Q: The target is a putative transcriptional regulator from Actinomycetes, possibly just one domain of it: MHQRVNKLGPLEAVVMEHLWARNRPTAVRDVLDELAHDRGLAYTTVMTVMDNLHRKGLLQRKRVGRAYHYYPAQSRDEHTAVLMGEVLADTADRANALLHFVEQMPTEELDRLRAALDRRDLGRSQHE

The starting nanobody, numbered sequentially along its chain, is: EVQLVESGGGLVQAGGSLRLSCVASGIRLEYRSLAWYRQPPGNERDWVATIFGRRIRYADSVKGRFTVSRDNAKNTLYLQMNSLEPEDTATYYCWDLLDAIWGQGTLVTVSS

Backbone model:
Amino acid sequence: MHQRVNKLGPLEAVVMEHLWARNRPTAVRDVLDELAHDRGLAYTTVMTVMDNLHRKGLLQRKRVGRAYHYYPAQSRDEHTAVLMGEVLADTADRANALLHFVEQMPTEELDRLRAALDRRDLGRSQHE
Amino acid sequence: EVQLVESGGGLVQAGGSLRLSCVASGIRLEYRSLAWYRQPPGNERDWVATIFGRRIRYADSVKGRFTVSRDNAKNTLYLQMNSLEPEDTATYYCWDLLDAIWGQGTLVTVSS
């Protein structure tokens, strides 16, 4: 059985992208108001999608007053990194596959990546 | 089919320790973003910790008391809980981000 790499439907993706860009806990009404100009969405549709994303563990929520406010469980970059990891899970030589990917990068992006890796090259454990 | 099964919960006195296990099937844990969440009675699920590769992040409320580890040979994720407090009482869940799969949970009760 192959694992799906992307499990988001179209509207789920729109909501996730919106919440990642907003970068703070957001009520369903605020998501609806901010998306309504672009998509003609009903409140109950947005509420259902956000509840589904919460049940899937892609959104967390907390109570603020009488309403739940929702926020992503992981940053957009963290989510992307998980998807990349799944693509690489079946690769016999991940380091070599990554080298082929990195060879396609514009030089400026590669330089930034190299600098970021150098800042972490001491082999330290990652902690919060 | 992907399954996550938590175990190791129970009743423990405040100040005590407990180790939870999450055994996975259908996936290789070393390639996944995995998390522990907990749901106190009558409350929402709260994030506890996340492991992806070599990176582990903890909620502020558990830092220094809880430790996540992984045994890839046994395909098992662990949560070592030390210096337990009554507010740690909850059902603890293991979660896999990519498939959005939860385990059934294991109850931890910390008595004063």

A: Every structure and binding outcome here comes from prediction, and none from measurement.

Q: The first step is R to D at position 55, in the binder's CDR2. What happens?

A: R55 has no dependable contacts, because the starting design has no reliable placement on the target. The substitution is predicted to weaken binding. The variant is just as unsettled, so no contact explains the result, and the starting design remains the template.

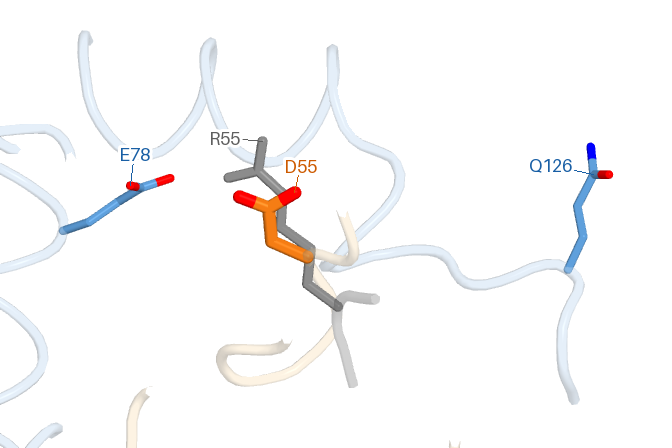
R to D at position 55, with the old side chain in gray, the new one in orange and target E78 and Q126 in blue. Throughout, dashed lines are the polar contacts of just the one model drawn; the description keeps to bonds found in a majority of the models.

Q: What about S to D at position 33, in CDR1?

A: S33 likewise has no established partner. Aspartate here is predicted to diminish binding and is dropped. The binder still lacks a clear docking position, leaving the cause unknown.

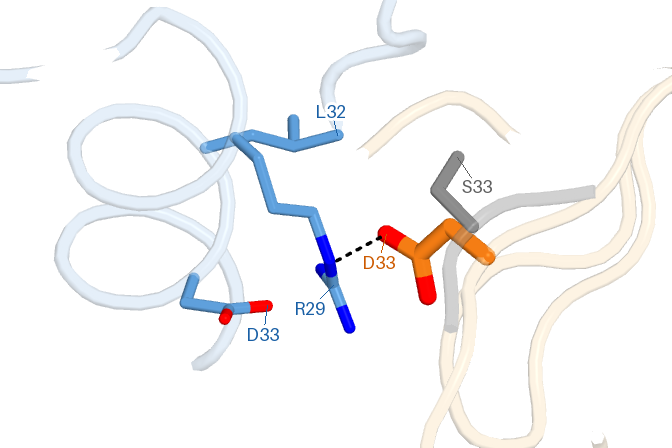
S to D at position 33, with the old binder laid onto the new pose, beside target R29, L32 and D33.

Q: Next come R to S at position 32, in CDR1, and I to L at position 56, in CDR2. How do they fare?

A: Neither original residue has a defined contact. Together the substitutions are predicted to strengthen binding, and both enter the template. The binder now takes up a recognizable position, although its S32 only grazes target V82 and its L56 has no consistent partner. The benefit may be indirect, through loop shape or the removal of a positive charge, and neither substitution can be credited alone.

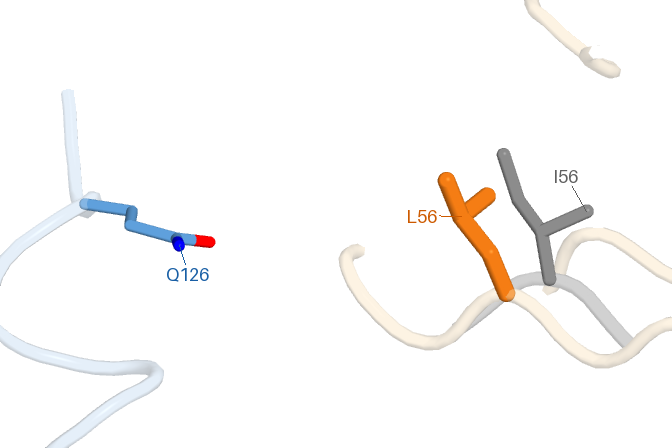
I to L at position 56, shown with target Q126.

Q: And L to Y at position 97, in CDR3?

A: L97 rests against target Q74, H79 and V82, and its backbone hydrogen bonds to target N6. Tyrosine is predicted to boost binding and is carried forward. It keeps that packing, extends to target V5 and L58, and hydrogen bonds to H79, while the bond to N6 goes. Binder S33 also comes against target Q74. The larger ring probably fills this partly hydrophobic pocket better while offering the histidine a polar partner.

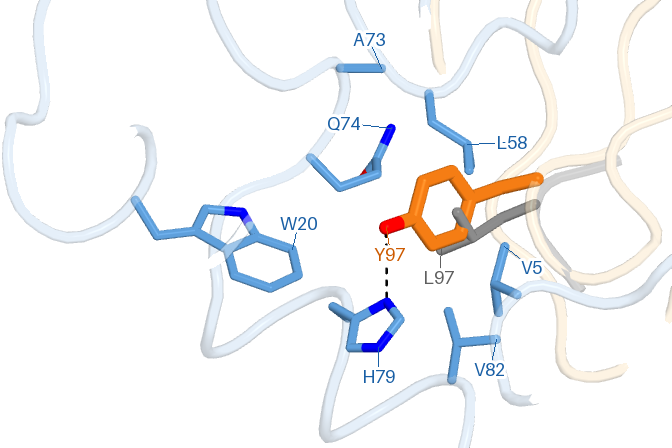
L to Y at position 97, among target V5, L58, Q74, H79 and V82.

Q: What does Y to D at position 97 do?

A: Y97 lies among target V5, L58, Q74, H79 and V82, hydrogen bonded to H79. Aspartate is predicted to weaken binding sharply, so tyrosine stays. The binder loses its defined placement. A short, charged side chain presumably leaves the pocket underfilled and is costly to bury beside valine and leucine.

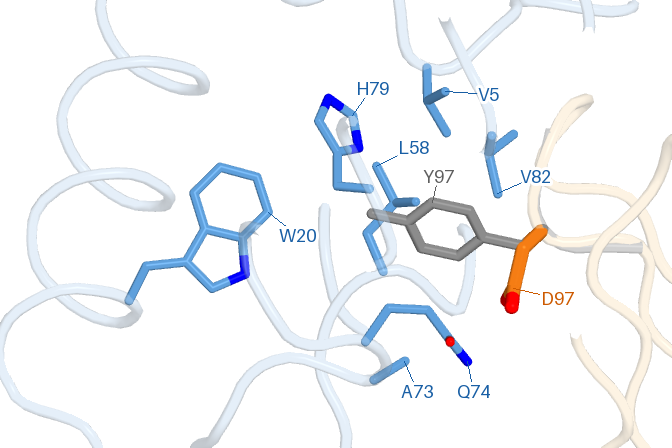
Y to D at position 97, with the variant laid onto the earlier pose, near target L58, H79 and V82.

Q: How about D to Q at position 99, also in CDR3?

A: D99 forms a salt bridge with target R4. Predicted binding is essentially unchanged, and the template keeps aspartate. Glutamine hydrogen bonds to the backbone of R4 instead, and binder S33 no longer leans on target Q74. Either the new bond compensates, or the salt bridge contributes little.

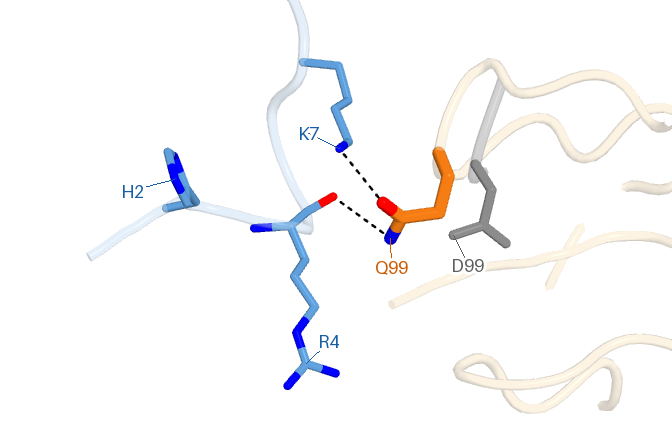
D to Q at position 99, with target H2, R4 and K7.

Q: Next door is A to Q at position 100. What follows?

A: A100 just brushes target K56. Glutamine is predicted to strengthen binding and joins the template. It lies along target Q3, R4, V5 and L58. Elsewhere, binder D46 gains packing and a salt bridge with target R61, and binder I101 meets target H2, though binder E44, W95 and W102 give up hydrogen bonds. The longer side chain probably reaches surface that alanine cannot, but the wider rearrangement may also contribute.

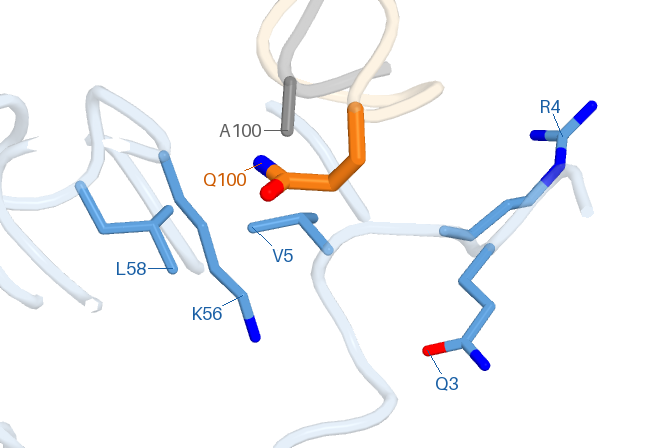
A to Q at position 100, beside target Q3, R4, V5, K56 and L58.

Q: What comes of L to I at position 98, in the same loop?

A: L98 packs against target V82 and E86 and shares a backbone hydrogen bond with target V5. The substitution is predicted to diminish binding, so leucine stays. Isoleucine retains all those contacts, but binder D46 loses its hold on target R61. The local contacts do not explain the loss, though branching closer to the backbone might subtly alter how the loop sits.

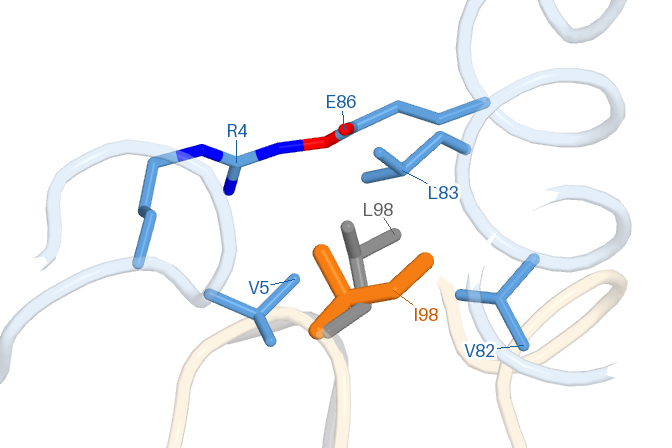
L to I at position 98, near target V5, V82, L83 and E86.

Q: What about F to T at position 52, in CDR2, together with Y to R at position 97?

A: F52 lies on target E78, A81 and V82, along a helix, while Y97 fills the neighboring pocket by target H79. The pair is predicted to weaken binding greatly and is discarded. No reliable docking position survives. Removing both aromatic rings and bringing a charge into the pocket plausibly disrupts the central packing, but the blame cannot be divided.

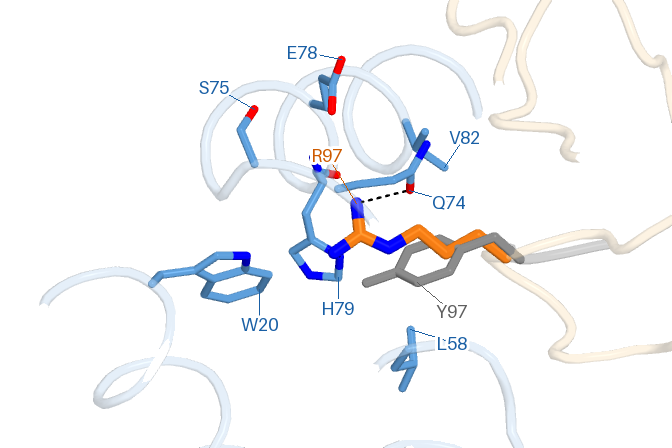
Y to R at position 97, with target L58, Q74, E78, H79 and V82.

Q: How does S to D at position 33 fare on the current template?

A: Here S33 touches target Q74 and hydrogen bonds to it. Aspartate is predicted to diminish binding severely, and serine is retained. The binder's placement becomes uncertain. In the template's arrangement the new carboxylate would sit near target E78, so repulsion or the cost of burying a charge may be responsible.

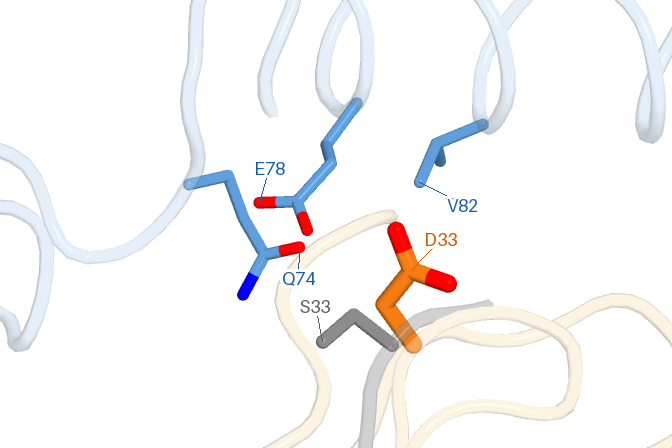
S to D at position 33, with the variant laid onto the earlier pose, near target Q74, E78 and V82.

Q: And Y to L at position 97?

A: Y97 spans the pocket from target V5 and L58 to Q74, H79 and V82. Going back to leucine is predicted to weaken binding substantially, so the template stands. Leucine touches only H79 and V82 and cannot make the hydrogen bond to H79. The binder's S33 and D46 lose contacts too, while its E44 and W95 regain hydrogen bonds. Hydrophobicity alone seems insufficient here without tyrosine's reach and polar tip.

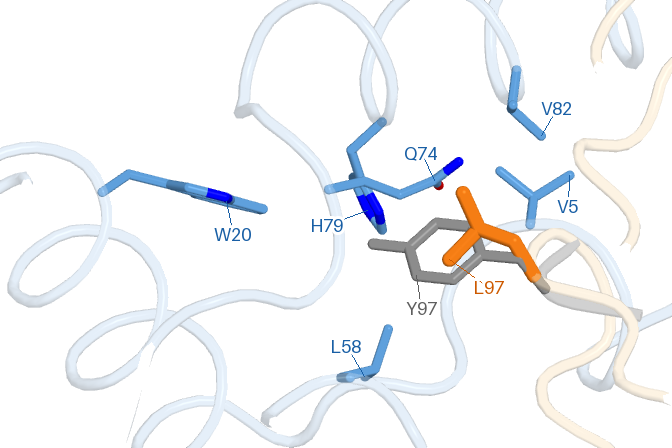
Y to L at position 97, among target V5, L58, Q74, H79 and V82.

Q: What happens with Q to Y at position 100?

A: Q100 runs along target Q3, R4, V5 and L58. Tyrosine is predicted to diminish binding strongly and is not kept. It packs against target N6, K56 and L58 and hydrogen bonds to the N6 backbone, but the whole binder shifts. Its Y37 and E44 gain contacts, while its Y31, S33 and D46 lose packing. The rigid ring probably fits only by displacing the binder, whereas flexible glutamine can adapt.

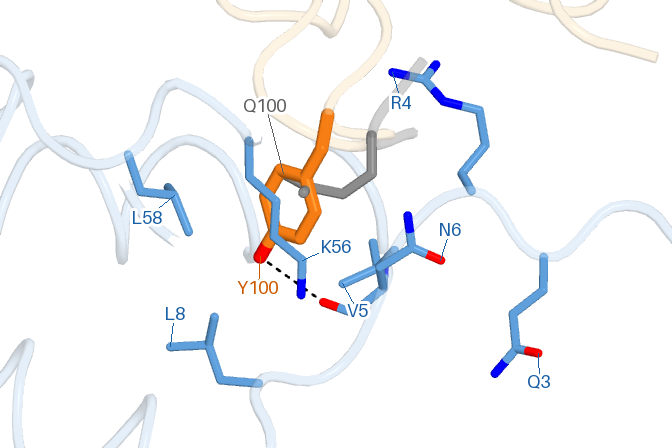
Q to Y at position 100, with target Q3, R4, V5, N6, K56 and L58.

Q: The next step combines Y to F at position 31, in CDR1, with Y to F at position 97. What is the result?

A: Y31 packs against target G85, A89 and R94 and hydrogen bonds to R94, while Y97 hydrogen bonds to target H79 within its pocket. The combination is predicted to weaken binding drastically, and both tyrosines stay. The variant has no dependable placement. Since only the hydroxyl groups are removed, at least one probably matters, but this step cannot say which.

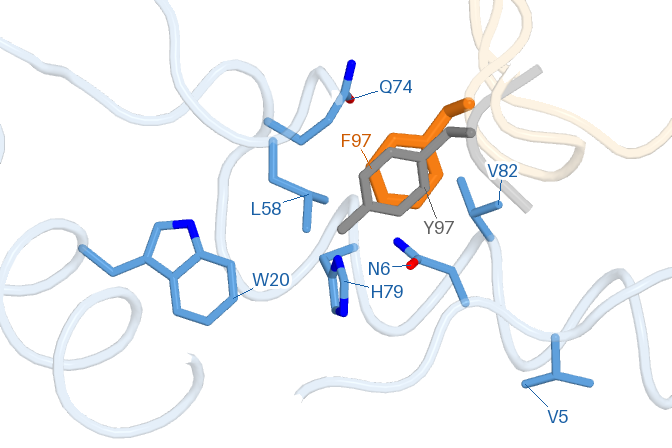
Y to F at position 97, near target V5, L58, Q74, H79 and V82.

Q: What about L to S at position 98?

A: L98 covers target V82 and E86, with its backbone bonded to target V5. Serine is predicted to diminish binding and is set aside. It preserves the backbone bond and adds a hydrogen bond to E86, but gives up the packing. Binder D46 also parts from target R61, and binder Q100 from target R4. Taken with the isoleucine result, this suggests that both the bulk and the shape of leucine matter.

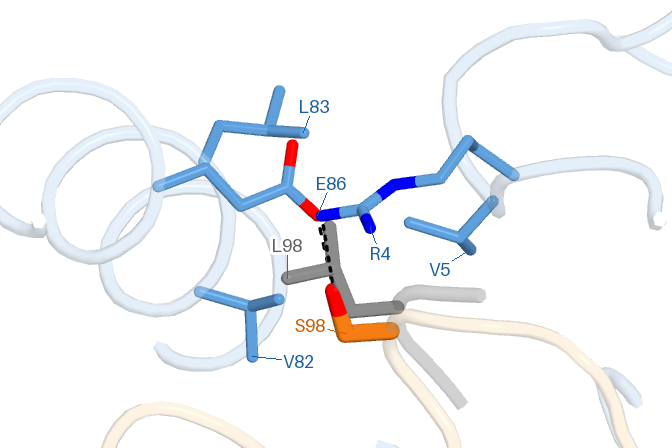
L to S at position 98, beside target V5, V82, L83 and E86.

Q: And S to T at position 32?

A: S32 has no lasting contact with the target. Threonine leaves predicted binding about the same, and serine remains in the template. The new residue finds no partner either, which probably explains the tolerance. Binder Y31 loses packing with target A89, and binder D46 with target R61, at no evident cost.

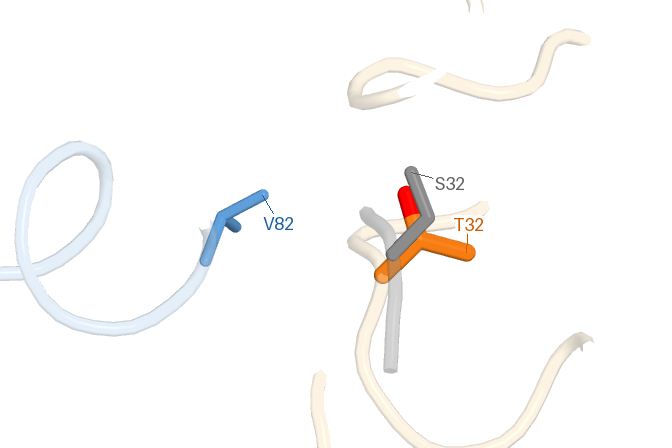
S to T at position 32, shown with target V82.

Q: What does Y to D at position 31 do?

A: Y31 lies across target G85, A89 and R94, hydrogen bonded to the arginine. Aspartate is predicted to weaken binding, so it is not adopted. It makes a salt bridge with R94 but loses the ring's packing. The binder's S33 and D46 also lose contacts, while its E44 and W95 gain some. A charge pair apparently does not make up for the surface that tyrosine covers.

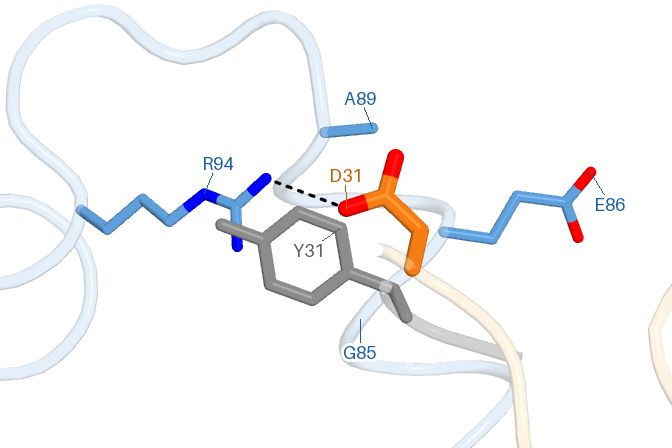
Y to D at position 31, with target G85, E86, A89 and R94.

Q: How does D to S at position 99 turn out?

A: In this template, D99 has its salt bridge with target R4 and also touches and hydrogen bonds to target H2. Serine is predicted to boost binding and is carried forward. It simply rests against R4. Binder W95 gains a hydrogen bond to the backbone of target K56 and packing with target A73, while binder Y97 and L98 lose their packing and backbone bond, respectively, with target V5, and binder S33 its packing with target Q74. These trades offer no clear explanation. Since glutamine removes the charge without a gain, small size may be what helps the loop settle.

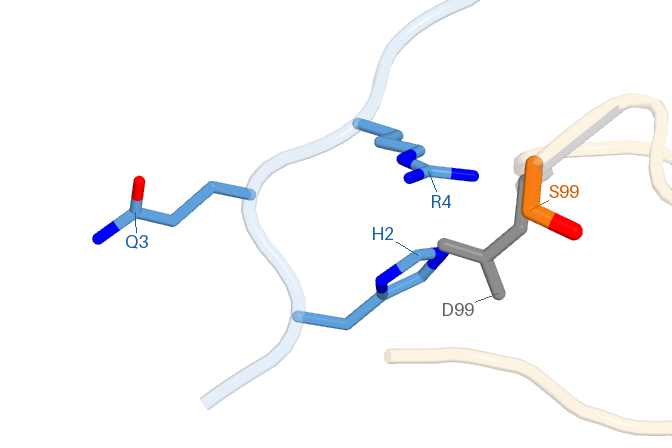
D to S at position 99, beside target H2, Q3 and R4.

Q: What about R to W at position 28, in CDR1?

A: R28 hydrogen bonds to the backbone of target A89, though it sits close to the like charge of target R94. Tryptophan is predicted to diminish binding greatly, and arginine stays. The ring finds no stable contact, and the binder's Y37, R45 and D46 lose contacts with target G57, R55 and R61, respectively. Arginine may secure this edge of the interface well enough to outweigh any repulsion.

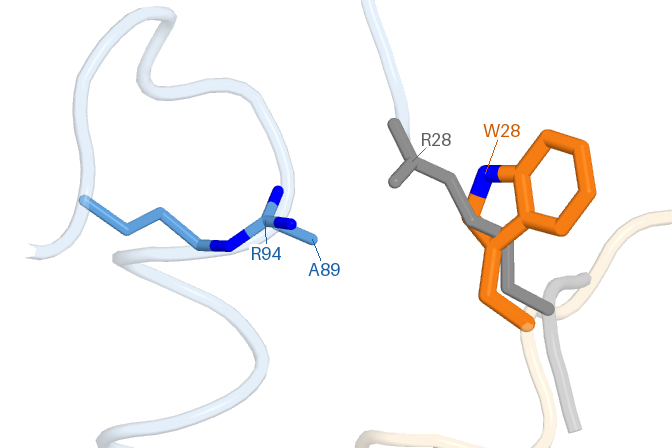
R to W at position 28, near target A89 and R94.

Q: And T to Q at position 50, in CDR2, together with Y to L at position 97?

A: T50 only skims target Q60 and Q74. Y97 now packs against target L58, A73, Q74, H79 and V82, still hydrogen bonded to H79. The pair is predicted to weaken binding sharply and is rejected. Binder Q50 lightly touches target A73 and Q74, while leucine keeps only the packing with Q74, H79 and V82. Binder Y37, R45 and D46 lose contacts as well. Leucine alone causes a large predicted loss on an earlier template, so it may suffice here, leaving glutamine's effect unknown.

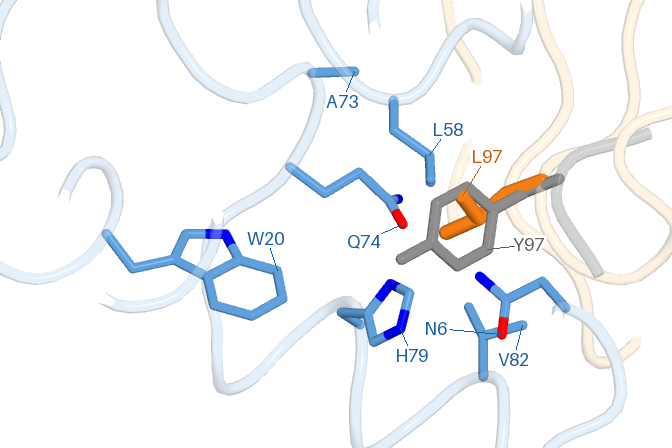
Y to L at position 97, among target L58, A73, Q74, H79 and V82.

Q: Which design comes out best overall?

A: It carries R to S at position 32, I to L at position 56, L to Y at position 97, D to S at position 99 and A to Q at position 100. Together these are predicted to strengthen binding greatly over the start, with a confidently modelled interface.

Its sequence is: EVQLVESGGGLVQAGGSLRLSCVASGIRLEYSSLAWYRQPPGNERDWVATIFGRRLRYADSVKGRFTVSRDNAKNTLYLQMNSLEPEDTATYYCWDYLSQIWGQGTLVTVSS

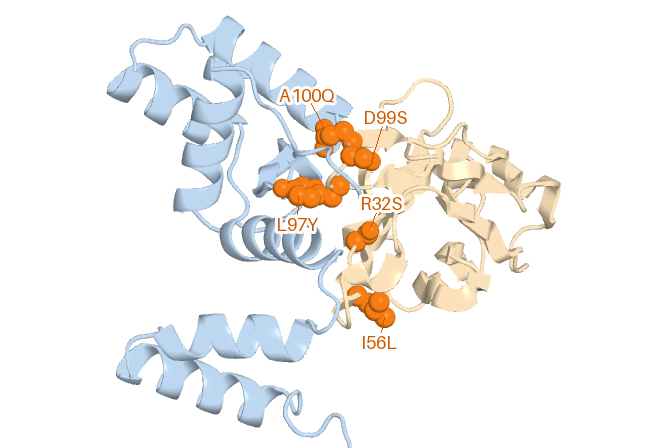
The whole final complex, with the target in pale blue, the binder in pale orange and the side chains that differ from the start as orange spheres.

Q: What does this target want from a binder?

A: The predictions favor a CDR3 built around tyrosine at 97, filling the pocket of target L58, A73, Q74, H79 and V82 and hydrogen bonding to H79. Beside it they favor leucine at 98 against target V82 and E86, a small serine at 99 by target R4, and a flexible, polar glutamine at 100, which ends up against target N6 and L58.

In CDR1 they favor arginine at 28 for the backbone of target A89, tyrosine at 31 for target R94, and serine at 33 for target Q74. In the modelled CDR2, binder F52 covers target E78, A81 and V82, and binder R55 pairs with E78. The binder's W95 and framework Y37, W47 and W102 cover the target's K56 to Q60 stretch, and its E44 and D46 pair with target R61, although none of these supporting residues is substituted alone in a docked template.

The predictions argue against aspartate at 31, 33, 55 or 97, leucine at 97, isoleucine or serine at 98, bulky rings at 28 or 100, and removing the hydroxyls at 31 and 97 together. Overall, they favor close packing with well-placed hydrogen bonds over added charge pairs.